# Fitting an antibody Fv to Hfq

A tyrosine stands out on one strand of the RNA chaperone Hfq from Armatimonas, offering a binder both an aromatic ring to lean on and a backbone to hydrogen-bond with. What else does this target ask of an antibody Fv? The structures and outcomes here are a model's predictions, plausible but untested by experiment.

Target sequence: MDFGPSRDRMPTIQLSSAAMIRLRDEHATLAFLLVNGQTLTGQVKWFDDFTINVLTTEGREITLQKHAVIYYHVA

Starting Fv: VH: EVQLVESGGGLVKPGGSLKLSCAASGFTFDDYIMSWVRQSPEKRLEWVATIVIWLGLTYYPDSVKGRFTISRDNAKNTLYLQMSSLRSDDTAIYYCTRHPEYSLALAYWGQGTILTVSS VL: DIVVTQSPKFMSTSAGDRVSITCKARQDVLKEFNWYQQKPGQSPKLLIYRASTRFTGVPDRFTGSGSGTDFTLTISSVQSEDVADYFCQQSLQISTTFGAGTKLELK

Predicted complex (target, then binder):
């Protein structure tokens, strides 16, 4: 999994399932830049091939379509 | 080495139009988010447009929405800012900028091109 | 828009002094906060991104700190080449905003 600037690329949803599993299991707080230009912050509760379920820092569960995410990173 | 070179600035009367260009080199153009940022004569910095190159999604503040259009030509590695209905408060230095991976910081800036809107 | 307030507007100091510039965001912006240096006649240059990470080539005397709403840029020993304007930026959202700037001069 690569979050650094080293590859001269801006992948949106190119992170492997292993990386997402690790971030979920670590209860990492993630920041998601969405196609509406806003950032959503929270922890991944579960995900599948097309969606990511996020427990927001405000305590709501929101299910994101992966294609609505421009990029994400550990907050 | 990342290089951004703006061109196309000049003197324009109110209500006029002008198209800025930014020639980009030293990186894979299609992989980045890019923005235009302007700096007023009072040195205030203001974001004016962003494009997510690989998605073609564009974003603008209310101050320029409907008057400015960011676009690109991937074959020429060139970013554009089409400006219309220009006003005196659009007078500024216009910078082409590139964001780094996973951040909206402004890692690379061109030298800027000057737009003066005056009667 | 997330309003960002920057202080001081002007700073006059002596070479070797430690100086701090502060910015306050009106809302929580996490660590999505960056600092820029603009020397006379030049374009802005990124100094610090994500609150505390120095960009490539930035000397160790520049440090960024803070998270949430309060952010500080510290220059531990000011040198003559540090005479510049300094700007902060919240970058939590694509609709980004900048502080009004701080002009640093030497006595």
């Amino acid at each position: 999994m690569d979050f650094g600037p080293s590859r001269d690329r801006m992948p949106t949803i190119q992170l492997s399932s292993a990386a997402m599993i690790r971030l979920r299991d670590e209860h990492a707080t993630l920041a998601f830049l969405l196609v509406n230009g806003q950032t959503l912050t929270g922890q991944v509760k579960w995900f599948d091939d097309f969606t990511i379920n996020v427990l927001t820092t405000e305590g709501r569960e929101i299910t994101l379509q992966k294609h609505a995410v421009i990029y994400y990173h550990v907050a | 080495e990342v290089q951004l070179v703006e061109s196309g600035g000049g003197l324009v009367k109110p209500g006029g139009s002008l198209k800025l260009s930014c020639a980009a080199s030293g990186f894979t153009f299609d992989d980045y988010i890019m923005s235009w940022v302007r700096q007023s004569p009072e040195k205030r910095l203001e974001w004016v447009a962003t494009i997510v190159i690989w998605l073609g999604l564009t974003y603008y503040p209310d101050s320029v929405k409907g008057r400015f259009t960011i676009s690109r030509d991937n074959a020429k590695n060139t970013l554009y800012l089409q400006m219309s209905s220009l006003r005196s408060d659009d007078t500024a230095i216009y910078y082409c900028t590139r964001h780094p991976e996973y951040s909206l910081a402004l890692a690379y800036w061109g030298q800027g091109t000057i737009l003066t809107v005056s009667s | 828009d997330i309003v960002v307030t920057q202080s001081p507007k002007f700073m006059s100091t002596s070479a070797g002094d430690r100086v701090s510039i502060t910015c306050k965001a009106r809302q929580d912006v996490l660590k999505e906060f960056n600092w820029y240096q603009q020397k006379p006649g030049q374009s802005p240059k990124l100094l610090i991104y994500r609150a505390s990470t120095r960009f490539t080539g930035v000397p160790d005397r520049f440090t960024g700190s803070g998270s949430g709403t309060d952010f500080t840029l510290t220059i531990s020993s000011v040198q003559s080449e540090d005479v510049a304007d300094y700007f902060c930026q919240q970058s939590l959202q694509i609709s980004t905003t900048f502080g009004a700037g701080t002009k640093l001069e030497l006595k």

Numbering is sequential along each chain. Binder residues are marked heavy or light, and all others are the target's. That tyrosine is Y71: heavy I33 and heavy Y102 rest against it, while the backbones of heavy S103 and heavy L104 hydrogen-bond to it.

## 1. Light Q93E/I94L

Problem: What happens when CDR-L3 receives light Q93E/I94L?

Solution: Computed binding goes down sharply. Originally, light Q93 hydrogen-bonds to target Q38, while light I94 lies against target L33 and pairs backbones with G37. The variant cannot be placed reliably, so contacts cannot tell us whether charge or shape is responsible.

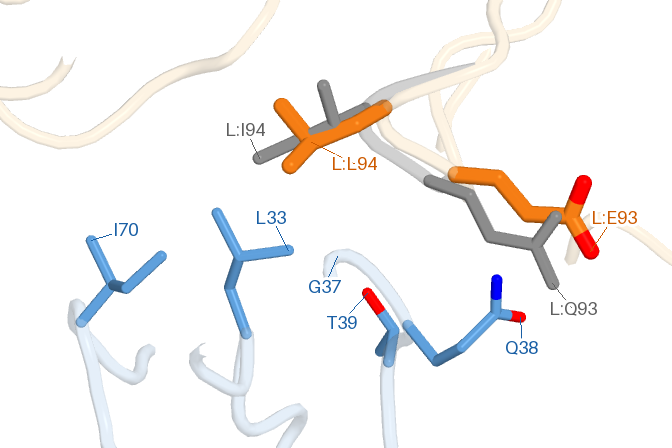
Light Q93E/I94L laid onto the earlier pose near target L33, G37 and Q38, with old side chains gray, new ones orange and target residues blue. Here and below, any dashes link polar atoms that lie close in one sampled model; the discussion ignores those that don't recur across predictions.

## 2. Heavy I33P/light E32I

Problem: How does the Fv respond to heavy I33P/light E32I?

Solution: Predicted binding is greatly reduced. Heavy I33 normally meets target Y71, and light E32 grazes target H73, but the variant has no dependable pose. Proline may distort CDR-H1, though neither mutation is tested alone.

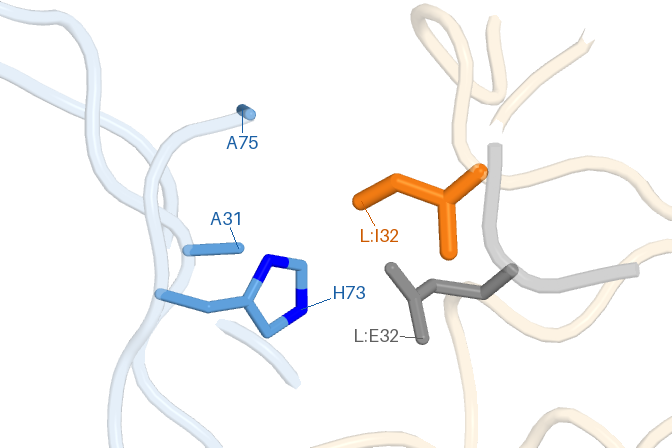
Light E32I beside target A31, H73 and A75.

## 3. Heavy L57I/light L30I

Problem: Does moving a side-chain branch matter in heavy L57I/light L30I?

Solution: Predicted binding is essentially unchanged, and the starting design remains the current lead. Like the leucines, heavy I57 covers target V35 and light I30 covers target T41, suggesting that either hydrophobic shape fits.

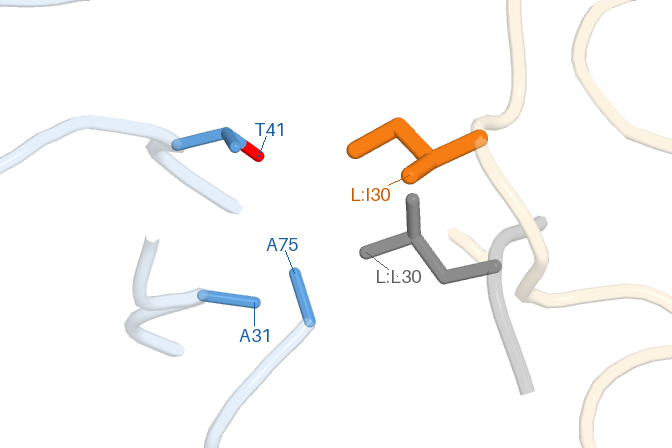
Light L30I with target A31, T41 and A75.

## 4. Heavy Y102I/light E32Q

Problem: What follows when heavy Y102I/light E32Q removes a ring and a charge?

Solution: The variant scores below the current lead. In CDR-H3, heavy 102 leaves target Y71 for T12 and H73, and light R50 stops packing against target H73. Light 32 still only brushes that histidine. The lost aromatic contact is a plausible cost.

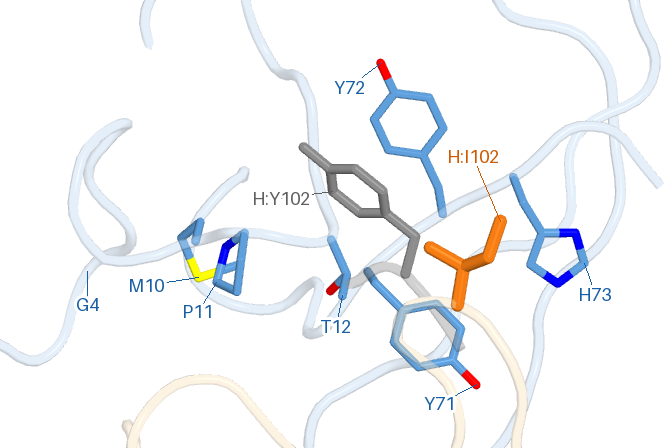
Heavy Y102I among target T12, Y71 and H73.

## 5. Heavy Y32F/P100L

Problem: What should we expect from heavy Y32F/P100L, in CDR-H1 and CDR-H3?

Solution: Computed binding holds about level, and neither mutation is kept. Heavy 32 gives up faint contacts with target D8, R9 and M10, while heavy 100 has no lasting contact in either form. Heavy D30 gains a salt bridge to target R9, without evident net benefit.

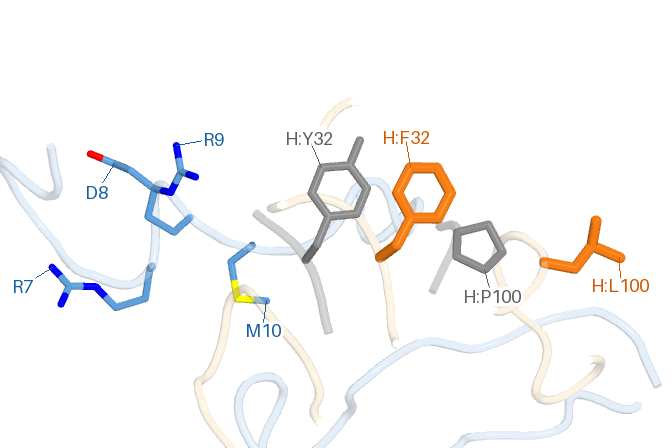
Heavy Y32F/P100L with target R7, D8, R9 and M10.

## 6. Heavy D31Y/E101R

Problem: Heavy D31Y/E101R removes one negative charge and reverses another. Which way does the prediction go?

Solution: It scores about the same, so the current lead stays. Heavy E101 lies against target G4, R9 and M10, close to the like-charged D2. Arginine instead hydrogen-bonds to the backbone of target P11, which heavy W54 now also touches. Heavy 31 remains unengaged. Gains and losses may cancel.

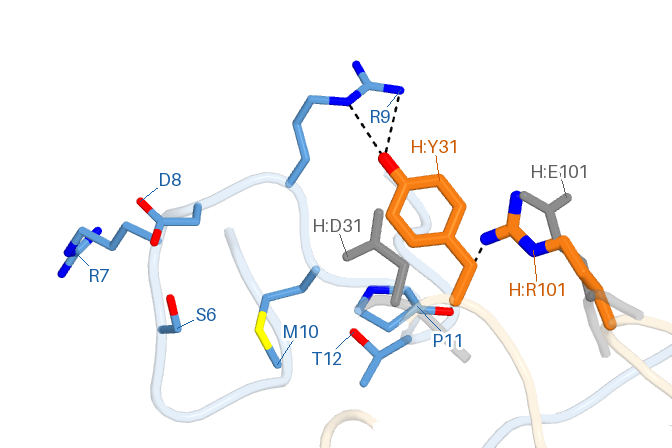
Heavy D31Y/E101R along target residues S6 to T12.

## 7. Heavy R98A/light L92E

Problem: Where does heavy R98A/light L92E leave us?

Solution: This pair is expected to reduce affinity substantially. Heavy 98 loses its salt bridge with target D8, and the pose shifts. Light E92 preserves leucine's packing and backbone hydrogen bond with target T39. Suspicion falls on the missing arginine, although the added acid could contribute.

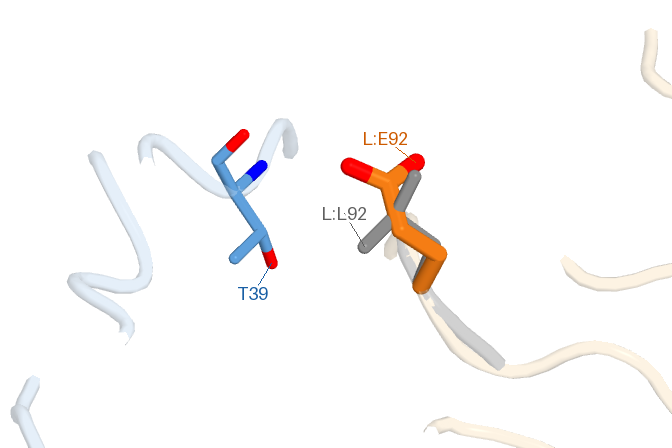
Light L92E at target T39, with the old binder laid onto the new pose.

## 8. Heavy D31F/Y59Q

Problem: Heavy D31F/Y59Q adds a ring to CDR-H1 and takes one from CDR-H2. What is the balance?

Solution: Computed binding goes down. Heavy 31 newly reaches target R9 and M10. Heavy 59, however, exchanges its packing on target V35 and its hydrogen bond to that residue's backbone for a bond to the N36 backbone. Tyrosine's double role may be hard to replace.

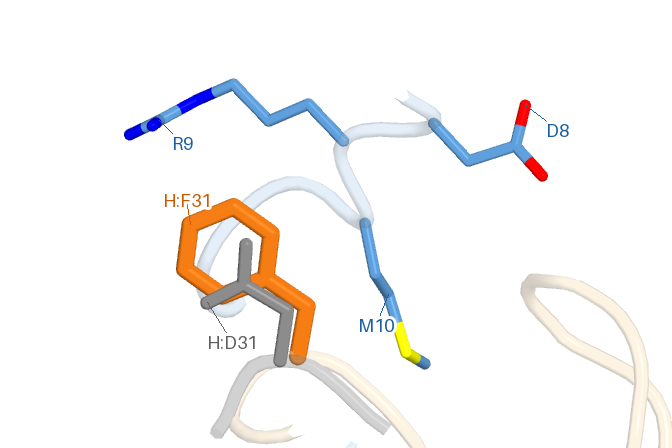
Heavy D31F near target D8, R9 and M10.

## 9. Heavy Y102I/light E32L

Problem: How do two aliphatic side chains fare in heavy Y102I/light E32L?

Solution: Predicted binding is reduced. Heavy 102 trades target Y71 for D2, and heavy S103 loses its backbone bond to target Y71. Light L32 settles against target H73, while light R50 leaves it for the backbone of V74 and A75. Heavy Y59 adds contact with target G37, but the loosened hold on Y71 may matter more.

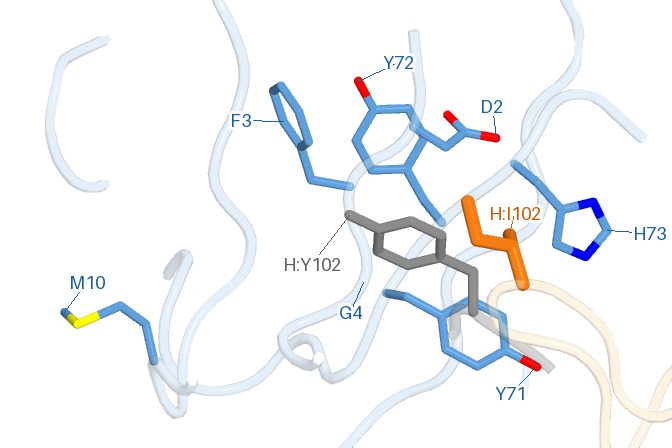
Heavy Y102I with target D2, Y71 and H73.

## 10. Heavy D31E/Y102W

Problem: What if both side chains grow, as in heavy D31E/Y102W?

Solution: The variant scores below the current lead. Heavy E31 merely skims target R9. Heavy W102 keeps target Y71 and adds R9 and M10, but the pose moves and light R50 loses its packing on target H73. Touching Y71 seems insufficient; ring size may matter too.

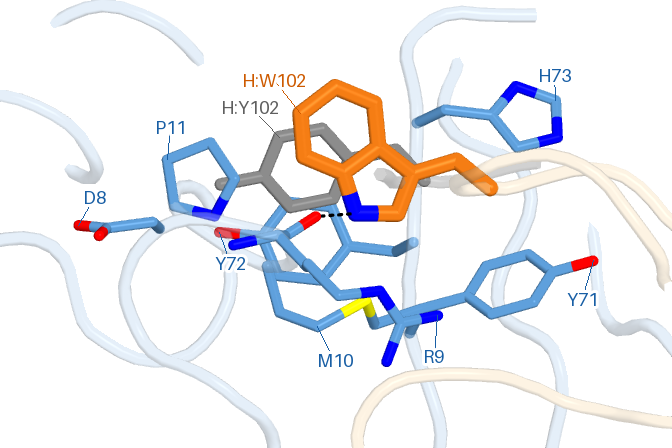
Heavy Y102W beside target R9, M10 and Y71.

## 11. Heavy Y32I/light E32H

Problem: What comes of changing both CDR1 loops with heavy Y32I/light E32H?

Solution: Computed binding goes up, and this variant becomes the current lead. Heavy 32 drops its glancing contacts with target D8, R9 and M10, while light 32 now brushes target A31 and T39 as well as H73. The pose shifts, and heavy Y102 gains packing on target H73. The benefit may be indirect, and neither mutation can claim it alone.

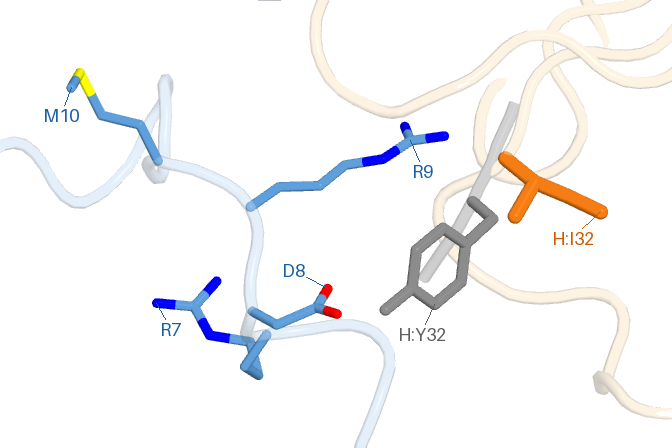
Heavy Y32I with target R7, D8, R9 and M10.

## 12. Heavy D31Q/W54I

Problem: On this new background, what does heavy D31Q/W54I do?

Solution: It is expected to reduce affinity. Heavy 31 loses a faint touch on target S6, and heavy 54 no longer covers target I70. The Fv shifts, with heavy Y59 reaching target G37. Isoleucine is probably too small to stand in for tryptophan here.

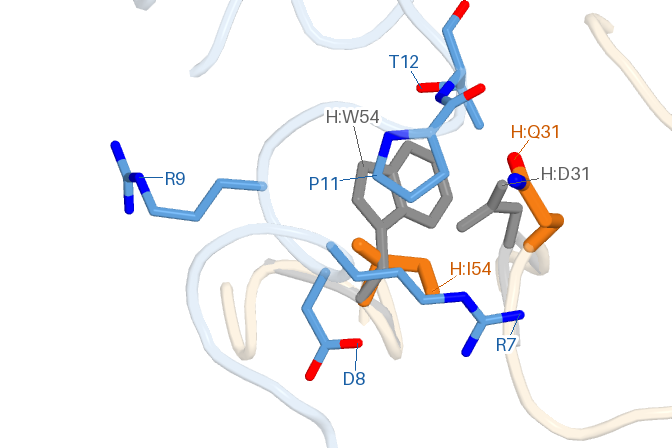
Heavy D31Q/W54I near target R7, R9 and P11, with the old binder laid onto the new pose.

## 13. Heavy D31Q/light Q93H

Problem: And what of the pairing heavy D31Q/light Q93H?

Solution: Predicted binding is improved, and both mutations join the current lead. Heavy Q31 now rests on target M10 and P11. Light 93 gives up its hydrogen bond to target Q38 but lies across Q38 and T39, bonding to the T39 backbone. As the pose adjusts, heavy Y59 gains target G37 and light R50 loses its packing on target H73. Either mutation, or both, could explain the gain.

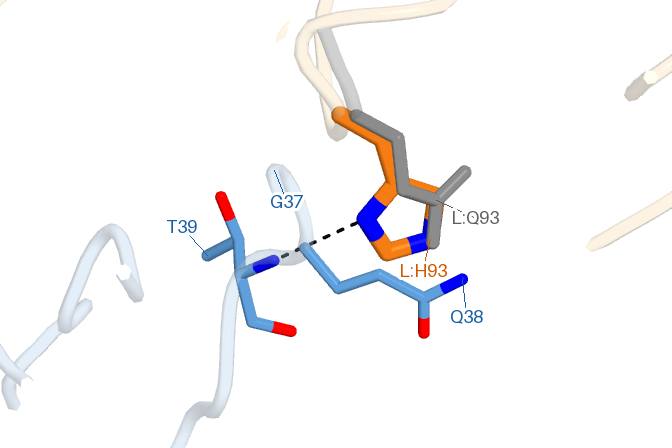
Light Q93H beside target G37, Q38 and T39.

## 14. Heavy Q31N/light H93Q

Problem: Heavy Q31N/light H93Q shortens one amide and restores another. Does it matter?

Solution: Computed binding goes down. The pose shifts and heavy N31 loses target M10 and P11, perhaps for lack of reach. Light Q93 recovers its bond to target Q38 but releases T39. The two effects remain entangled.

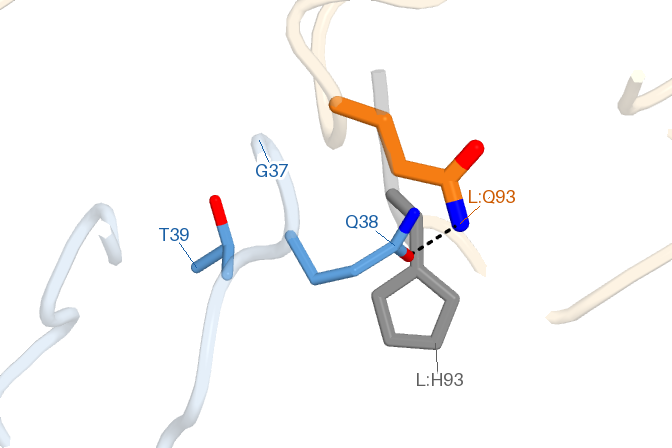
Light H93Q with target G37, Q38 and T39.

## 15. Heavy Y59T/E101D

Problem: How do the smaller side chains of heavy Y59T/E101D compare?

Solution: They score below the current lead. There, heavy Y59 engages target V35 and G37, and heavy E101 forms a salt bridge with target R7. Neither replacement holds a steady contact, presumably because both are too short, although light R50 regains packing on target H73 in the shifted pose.

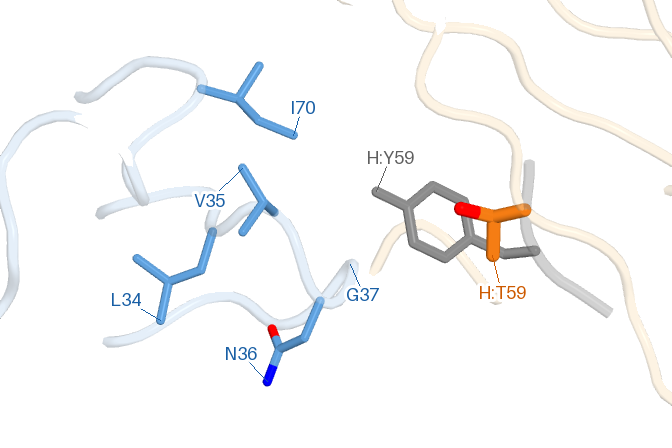
Heavy Y59T near target V35, N36 and G37.

## What this target wants

The best design is variant 13, which carries heavy D31Q/Y32I and light E32H/Q93H. It scores above the start, with a confidently predicted interface.

Final Fv: VH: EVQLVESGGGLVKPGGSLKLSCAASGFTFDQIIMSWVRQSPEKRLEWVATIVIWLGLTYYPDSVKGRFTISRDNAKNTLYLQMSSLRSDDTAIYYCTRHPEYSLALAYWGQGTILTVSS VL: DIVVTQSPKFMSTSAGDRVSITCKARQDVLKHFNWYQQKPGQSPKLLIYRASTRFTGVPDRFTGSGSGTDFTLTISSVQSEDVADYFCQQSLHISTTFGAGTKLELK

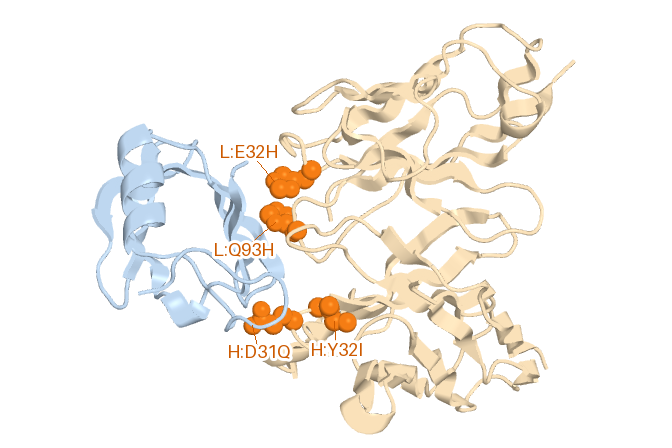
The final complex, with the target pale blue, the binder pale orange and side chains that differ from the start as orange spheres.

The predictions favor hydrophobic cover for the target's strands: heavy I33 and heavy Y102 on Y71, heavy V52 and heavy W54 on I70, and heavy L104 and light I94 on L33. Backbone hydrogen bonds from heavy S103, light L92 and light I94 accompany this packing. Around target V35 to T39, they favor rings that both pack and bond to backbone, as heavy Y59 and light H93 do. Near target R7 to P11, the preferred side chains are long and polar, like heavy Q31 and heavy E101. Leucine and isoleucine serve about equally at heavy 57 and light 30.

Because every mutation comes with a partner, the cautions are inferences. The predictions disfavor resizing heavy Y102, shrinking heavy W54 or heavy Y59, placing proline at heavy 33 and adding acids to CDR-L3. They also argue against removing heavy R98, even though its salt bridge is absent from the final interface.